Designing a minibinder against an AAA family ATPase

The target is an AAA family ATPase from the Patescibacteria group, and the sequence used here may be a single domain of it.

Target sequence: MDSHPKLIIVGGSIATGKTTVSKFVAEKTGFVRIALDEIKEALFDVGGYKDRAWSKEIGAATHPVFRQLIQMYLARGESVIADATFIWADDRIWLQEFSERHNAELIQIWMTAEPHVARKRFLERSLTTRHPGHCDSIETVLGEFDERYFSKRIEPLLADVRTHIVDTTDYDAIDLDSIIFFLCQKLNASL

The binding site is a mostly helical surface that mixes hydrophobic side chains with charged and polar ones. The binder is a small protein of 84 residues.

Starting design: DDDDGDNDEDDKGAVAHLIEDLKEKYPDNPDMKKLIDALEKYYKAGDRAGVIEYLAYIFMALQNGLKELPDLEDFAKAFREARQ

In silico complex, binder last:
């Protein structure tokens, strides 16, 4: 009760391993994990799959619900792990607003991988494990990936926040102990 | 240039569909019925903040497998106090 809640973002481009790391962080900290893609999938599970226009309608509800859930836990003084790409400028604005409003410390774990590796993972995931409520066309999805992630350098969203970079170009080389060490320093706790 | 992928506030038809689908999927759950009725009330009133709040409560309930509702009074109290 005496410590400020933590808002830990696990961000980065698609197919860089955010889910794996955010789940690991949740397991080690016991903090609630809120993932944008899981909210979208839950809304599709309730609302069904109809067509691309329906998919866009469901997608439009996802971001407000994501932000609302984060804020509700922070307002109770509970720490949160937020899992999303965090590549949009508006994300910086509402994250800073929530940090100030709820007296929450922002902590950033930023996922990265070589773009061609991430693209290959994304394509493979889209062919095998993609939730049916997402886009209909592989060609459309790849075009959006290439435009968003190959045409621009993707830097950590929050420039002035304590940040741990996780490079997942080689999954077997991911140093999970370094994530634990970073978190222990920022949380002033043994995990 | 600030037109990112955050266009979620433009879609008003999806909530009506979600309300009807939720009613069909959980017809015999009295706790879920309370949440759905509140969501519908806010939707019909055009109260977007209330709609989003109750969608969040429904998502919390679904994550718990409908075994227990979130403590909505504690969440609502903390949220209202944080807005002031």

At the start, binder helix 1 lies against target Val46, Gly47, Trp54 and Glu57. Helix 3 covers target Ile39, Ala42 and a stretch from Pro64 to Tyr73, while helix 4 meets target residues from Gln68 to Arg76. All structures and binding effects here are computed rather than measured. Each variant is built on the best design so far and compared with it.

Problem: Hypothetically, would p.Asp6Tyr with p.Ile52Met make this binder worse at binding the target or better?

Solution: Worse, by prediction. Binder Asp6 sits in a loop without a lasting target contact, while Ile52 in helix 3 rests on target Pro64 and Gln68. The variant cannot be placed reliably on the target, so contacts do not tell us which mutation is responsible. The starting design stays.

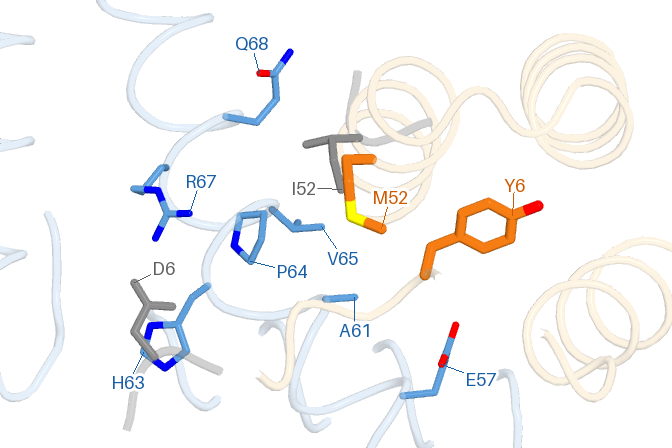
Binder p.Ile52Met and p.Asp6Tyr with target His63, Pro64, Arg67 and Gln68, showing old side chains in gray, new ones in orange and target residues in blue. These views use one predicted model apiece and draw its polar contacts as dashes; the description keeps to bonds found in a majority of the models.

Problem: Does p.Asp10Tyr with p.Gly13Lys leave the binder's predicted affinity intact?

Solution: No, predicted affinity actually increases. In binder helix 1, Tyr10 brushes target Ala60 where Asp10 had no stable partner, and Lys13 gives up glycine's faint contact with target Glu57. The binder also shifts on the target. Less negative charge or a steadier helix might help, but the two effects cannot be separated. Both mutations are carried forward.

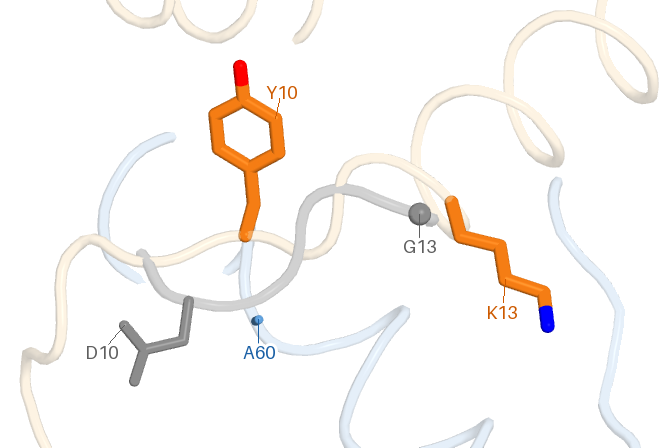
Binder p.Asp10Tyr and p.Gly13Lys with target Ala60, the old binder overlaid on the new pose.

Problem: Does the variant with p.Asp1Thr and p.Arg48Met represent an improvement in predicted binding?

Solution: No, a large regression. Binder Asp1, in the opening loop, lies against target Ile14 and near the like charge of Asp37, whereas Thr1 only grazes target Arg148. In binder helix 3, Met48 loses arginine's light touch on target Pro64. Any relief from repulsion seems to be outweighed, and neither mutation is kept.

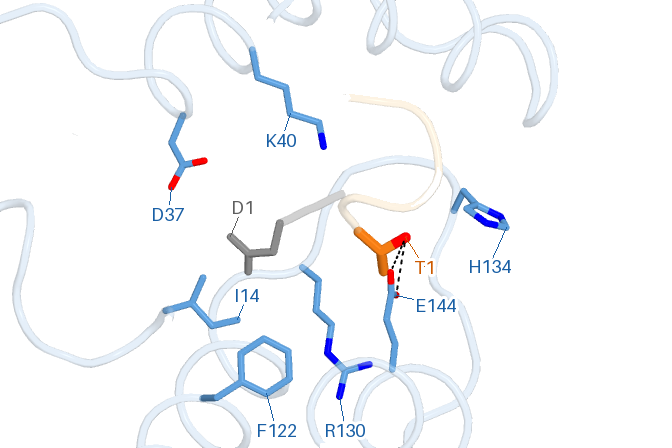
Binder p.Asp1Thr with target Ile14, Asp37 and Lys40.

Problem: Hypothetically, would p.Ile52Leu make binding worse or better?

Solution: Neither, as modelled. Binder Leu52 covers target Pro64 and Gln68 just as isoleucine does, which makes sense for two hydrophobic side chains of equal size. Binder Asp21 gains a salt bridge to target Lys50 and binder Ala56 reaches target Met72, without a net benefit. Ile52 stays.

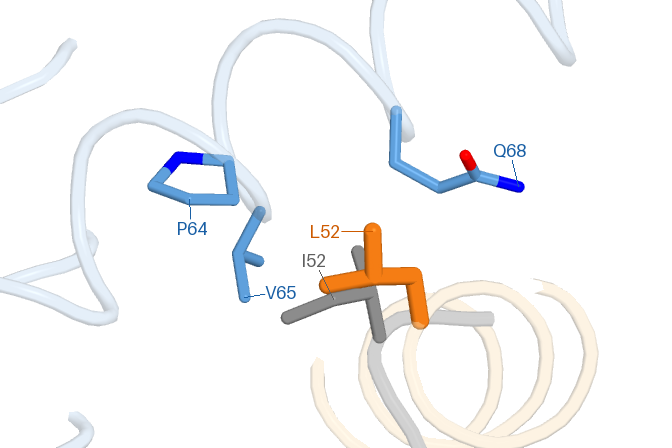
Binder p.Ile52Leu with target Pro64, Val65 and Gln68.

Problem: Does p.Leu22Val leave the binder's affinity intact?

Solution: No, predicted affinity drops. This helix 1 position still touches target Val46, but nearby binder Leu18 loses its contact with target Ile58. Valine is shorter and less comfortable in a helix than leucine, so it may disturb the neighboring packing. Leu22 is retained.

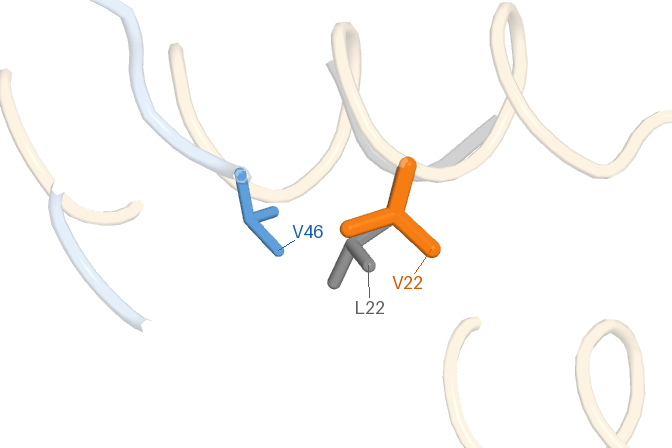
Binder p.Leu22Val with target Val46.

Problem: Does p.Asp21Thr with p.Ala56His represent an improvement in binding?

Solution: No, a large predicted regression. Binder Asp21 in helix 1 contacts target Val46, and binder Ala56 in helix 3 sits against target Gln68 and Leu69. The variant has no dependable bound arrangement. Histidine may be too bulky for alanine's place, though this pair alone cannot show that. Both mutations are discarded.

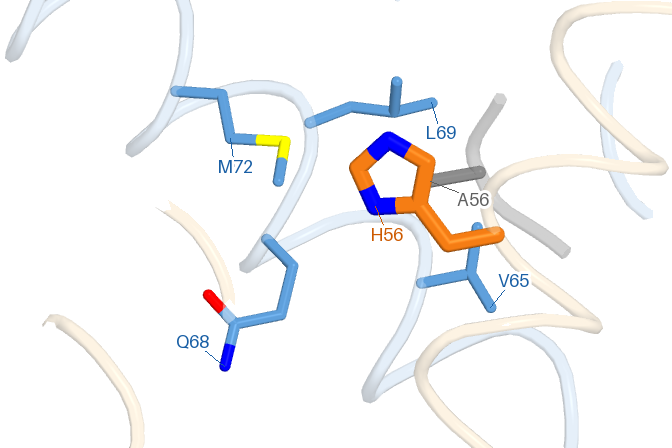
Binder p.Ala56His with target Val65, Gln68, Leu69 and Met72.

Problem: Hypothetically, would p.Asp2Tyr with p.Glu53Ile make binding worse or better?

Solution: Far worse, by prediction. Binder loop residue Asp2 lies near the like charges of target Asp136 and Glu144, and binder Glu53 in helix 3 skims target Gln68. Removing a repulsion should help in principle, so the old contacts do not explain the result, and the new placement is too uncertain to interpret. Neither mutation is kept.

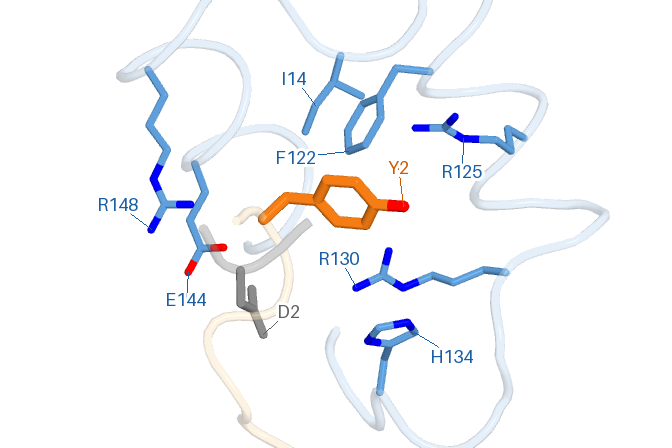
Binder p.Asp2Tyr with target Arg130, His134, Glu144 and Arg148.

Problem: Does p.Asp2His with p.Met60Phe leave affinity intact?

Solution: No, predicted affinity drops sharply. The binder again loses the acid near target Asp136 and Glu144, and also changes Met60, which reaches from helix 3 to target Leu69 and Tyr73. A rigid ring may not fit where flexible methionine does, but with two mutations and no trustworthy pose, that remains a guess. The pair is set aside.

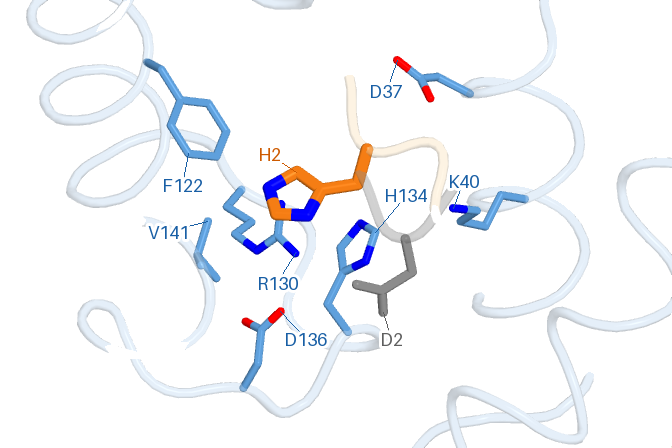
Binder p.Asp2His with target Asp37, His134 and Asp136, the variant overlaid on the earlier design's pose.

Problem: Does the variant with p.Asp4Gln and p.Ile52Trp improve predicted binding?

Solution: No, it is a regression. Binder loop residue 4 keeps glancing contacts with target Trp88 and Arg148, and trades target Lys56 for His63 and Glu144. Binder Trp52 still meets target Pro64 and Gln68, but binder Ala14 loses target Ile58. The large ring may nudge the helices, although the loop mutation could also matter. Neither is adopted.

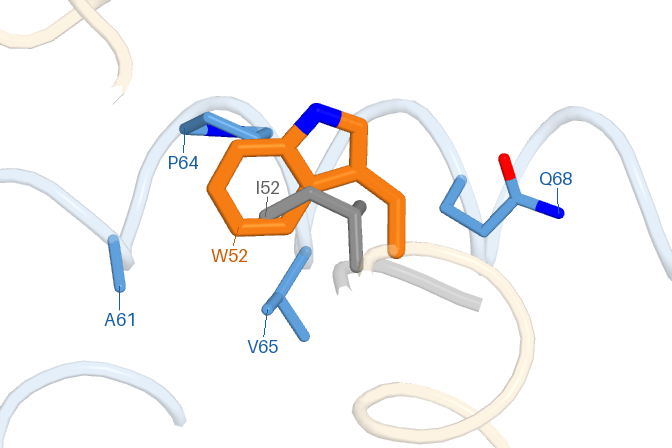
Binder p.Ile52Trp with target Ala61, Pro64, Val65 and Gln68.

Problem: Hypothetically, would p.Asp11Phe make binding worse or better?

Solution: Far better, as modelled. Binder Asp11 in helix 1 presses a negative charge against target Glu57. Phe11 instead lies on target Ala60, Ala61 and Pro64, so it probably both relieves repulsion and buries a nonpolar patch. Binder Tyr10 also settles onto target Lys56 and Glu57, and binder Asp3 gains a salt bridge to target Arg148, although binder Ala14 loses target Ile58. This becomes the best design so far.

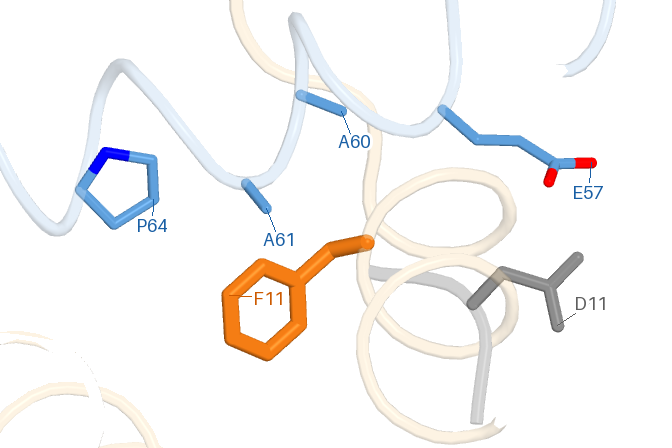
Binder p.Asp11Phe with target Glu57, Ala60, Ala61 and Pro64.

Problem: Does p.Ala56Leu leave affinity intact?

Solution: No, predicted affinity falls steeply. Binder Leu56 keeps target Gln68 and Leu69 and adds Met72, yet binder Phe11 loses target Ala60. Binder Asp3 exchanges its salt bridge to target Arg148 for hydrogen bonds to His63 and Trp88. The extra bulk probably disturbs a close fit, so an added contact need not be a gain. Ala56 stays.

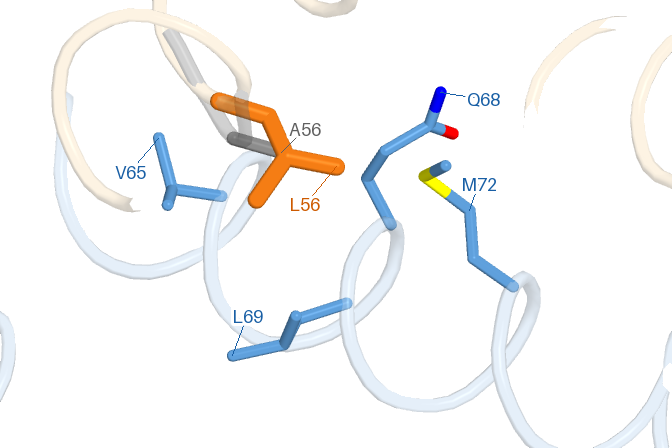
Binder p.Ala56Leu with target Val65, Gln68, Leu69 and Met72.

Problem: Does p.Asn7Ser with p.Ala14Glu represent an improvement in predicted binding?

Solution: No, a large regression. Binder loop residue Asn7 only just reaches target Ala60, while binder Ala14 in helix 1 sits against target Glu57. Glutamate there would plausibly bring crowding and repulsion, but the variant's position is unresolved and serine's share is unknown. Both mutations are dropped.

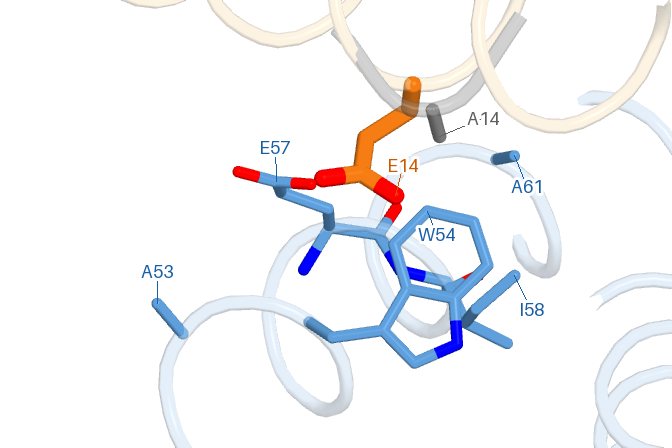
Binder p.Ala14Glu with target Trp54, Glu57 and Ile58, the variant overlaid on the earlier design's pose.

Problem: Hypothetically, would p.Phe59Val with p.Phe79Leu make binding worse or better?

Solution: Better, by prediction. In binder helix 3, Val59 keeps target Ile39 and exchanges Ala42 and Leu69 for Leu43 and Val65. In binder helix 4, Leu79 keeps target Gln71 and exchanges Gln68 for Met72. Smaller hydrophobic side chains may let the helices seat more comfortably, even though binder Asp3 loses its salt bridge to target Arg148. The credit belongs to the pair, and both are carried forward.

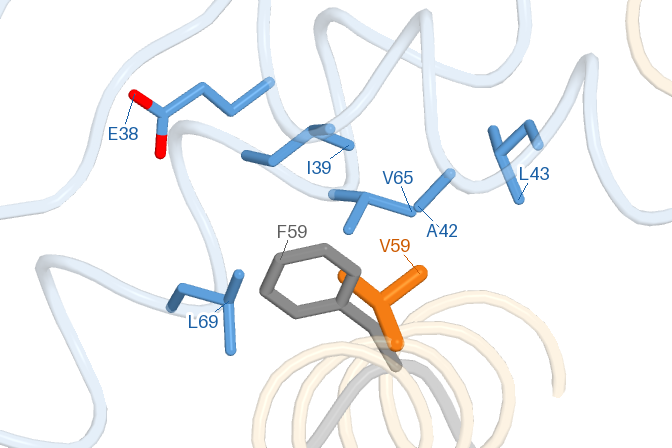
Binder p.Phe59Val with target Ile39, Ala42, Leu43, Val65 and Leu69.

Problem: Does p.Ile52Val with p.Leu79Val leave affinity intact?

Solution: Yes, predicted affinity is about the same. Binder Val52 still meets target Pro64 and Gln68, and binder Val79 still meets target Gln71 and Met72, which may be why the trimming is tolerated. The salt bridge from binder Asp74 to target Arg76 disappears with no evident net cost. The best design so far keeps Ile52 and Leu79.

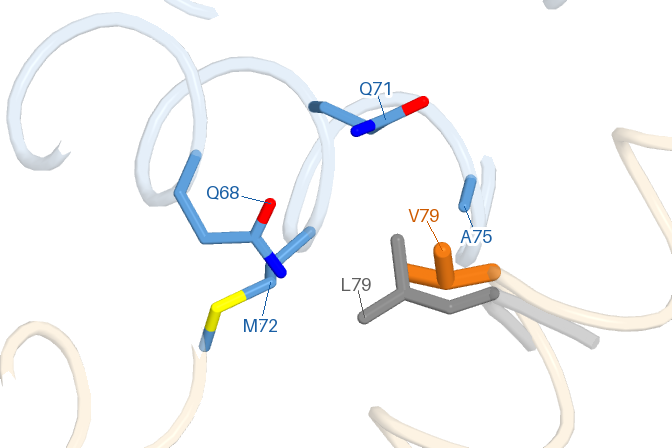
Binder p.Leu79Val with target Gln68, Gln71, Met72 and Ala75.

Problem: Does the variant with p.Ala14His and p.Met60Phe improve binding?

Solution: No, a large regression is predicted. Binder His14 spreads beyond target Glu57 to Trp54, Ile58 and Ala61, but binder Tyr10 and Leu18 lose target Lys56 and Trp54, respectively. Binder Phe60 retains only target Tyr73, where methionine also reaches Leu69 and Met72. Either ring could be spoiling the fit, and neither is kept.

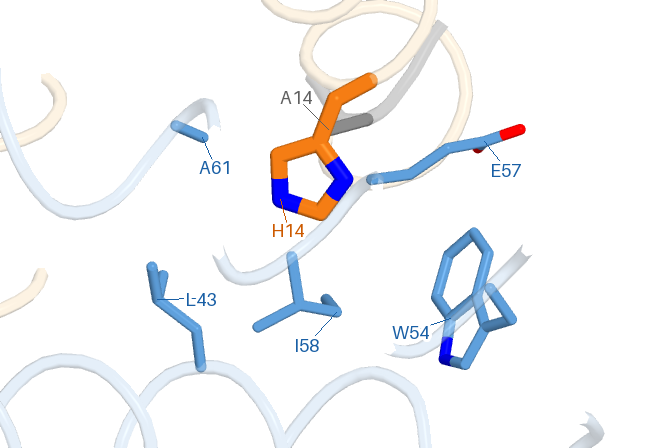
Binder p.Ala14His with target Trp54, Glu57, Ile58 and Ala61.

Problem: Hypothetically, would p.Ala56Arg make binding worse or better?

Solution: Far worse, as modelled. Binder Arg56 stays against target Gln68 and Leu69 and forms a hydrogen bond to Gln68, while binder His17 gains one to target Glu57. However, binder Tyr57, Met60 and Asp74 lose their links to target Met72, Tyr73 and Arg76, respectively. As with leucine and histidine, the likely trouble is too little room. Ala56 stays.

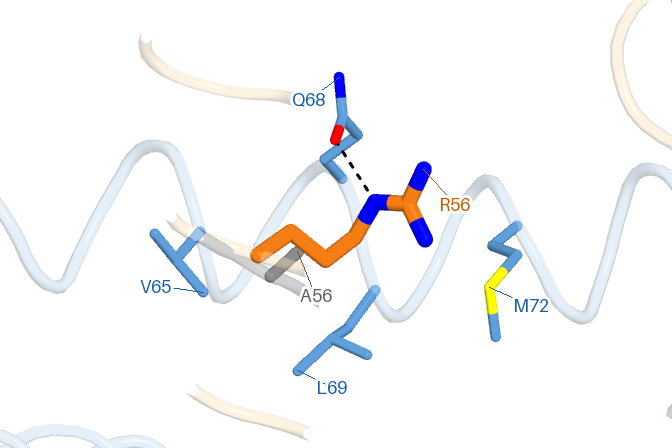
Binder p.Ala56Arg with target Val65, Gln68, Leu69 and Met72.

Problem: Does p.Tyr10Met leave affinity intact?

Solution: Yes, predicted affinity is essentially intact. Binder Met10 lies along target Lys56 and Glu57 as tyrosine does, suggesting that this contact needs no aromatic ring. Binder His17 gains a hydrogen bond to target Glu57 and binder Leu18 reaches target Leu43, with little overall effect. Tyr10 is retained.

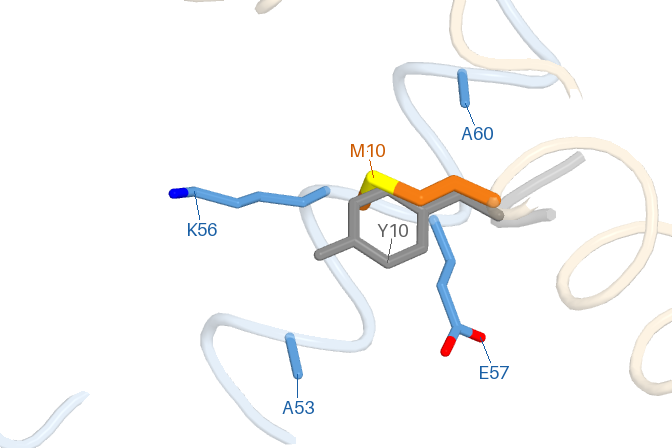
Binder p.Tyr10Met with target Ala53, Lys56, Glu57 and Ala60.

Problem: Does the p.Lys25Met variant represent an improvement in binding?

Solution: No; predicted binding is neither better nor worse. Binder Lys25 in helix 1 donates a hydrogen bond to the backbone of target Asp45, whereas Met25 leans on target Val46. The hydrophobic contact seems to make up for the polar one. Lys25 stays.

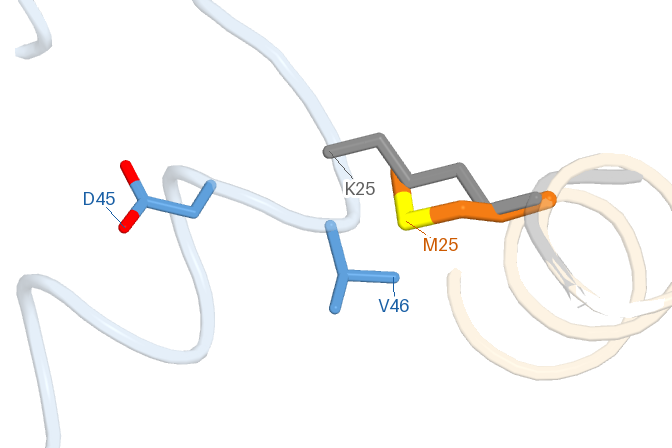
Binder p.Lys25Met with target Asp45 and Val46.

The best design overall carries p.Asp10Tyr, p.Asp11Phe, p.Gly13Lys, p.Phe59Val and p.Phe79Leu. It is predicted to bind far better than the starting design, and its interface is modelled with confidence.

Final design: DDDDGDNDEYFKKAVAHLIEDLKEKYPDNPDMKKLIDALEKYYKAGDRAGVIEYLAYIVMALQNGLKELPDLEDFAKALREARQ

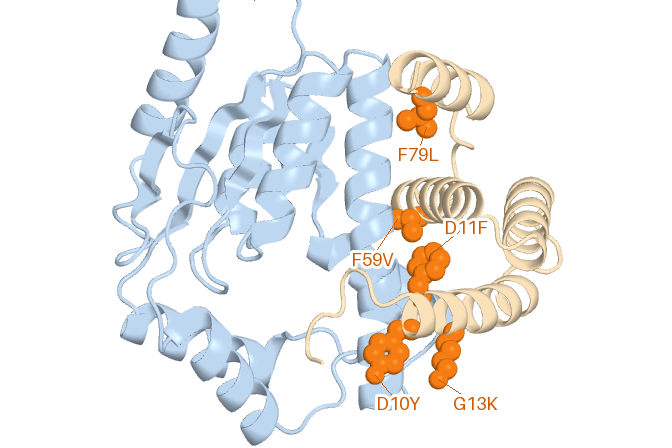
The whole final complex, with the target in pale blue, the binder in pale orange and side chains that differ from the start as orange spheres.

For this target, the predictions favor a closely fitted, largely hydrophobic helical face. On binder helix 1, the clearest preference is phenylalanine over aspartate at position 11, covering target Ala60, Ala61 and Pro64. Binder Leu18 spans target Val46, Trp54 and Ile58, and leucine does better than valine at binder position 22. Binder position 10 accepts tyrosine or methionine, and position 25 lysine or methionine.

On binder helices 3 and 4, the predictions favor tiny Ala56 against target Gln68 and Leu69, surrounded by moderate aliphatic side chains: isoleucine, leucine or valine at 52, methionine at 60, and valine at 59 together with leucine or valine at 79. Binder Phe75 covers target Met72, Tyr73 and Arg76, though it is never varied. Salt bridges from binder Asp6 and Asp74 to target Arg67 and Arg76 are present, but gaining or losing such bridges is a poor guide to these outcomes.

Above all, the predictions argue against enlarging binder position 56 and against an acid at position 11, beside target Glu57. They also disfavor glutamate or histidine at binder position 14, phenylalanine at 60, and methionine or tryptophan at 52, although that evidence comes only from paired mutations.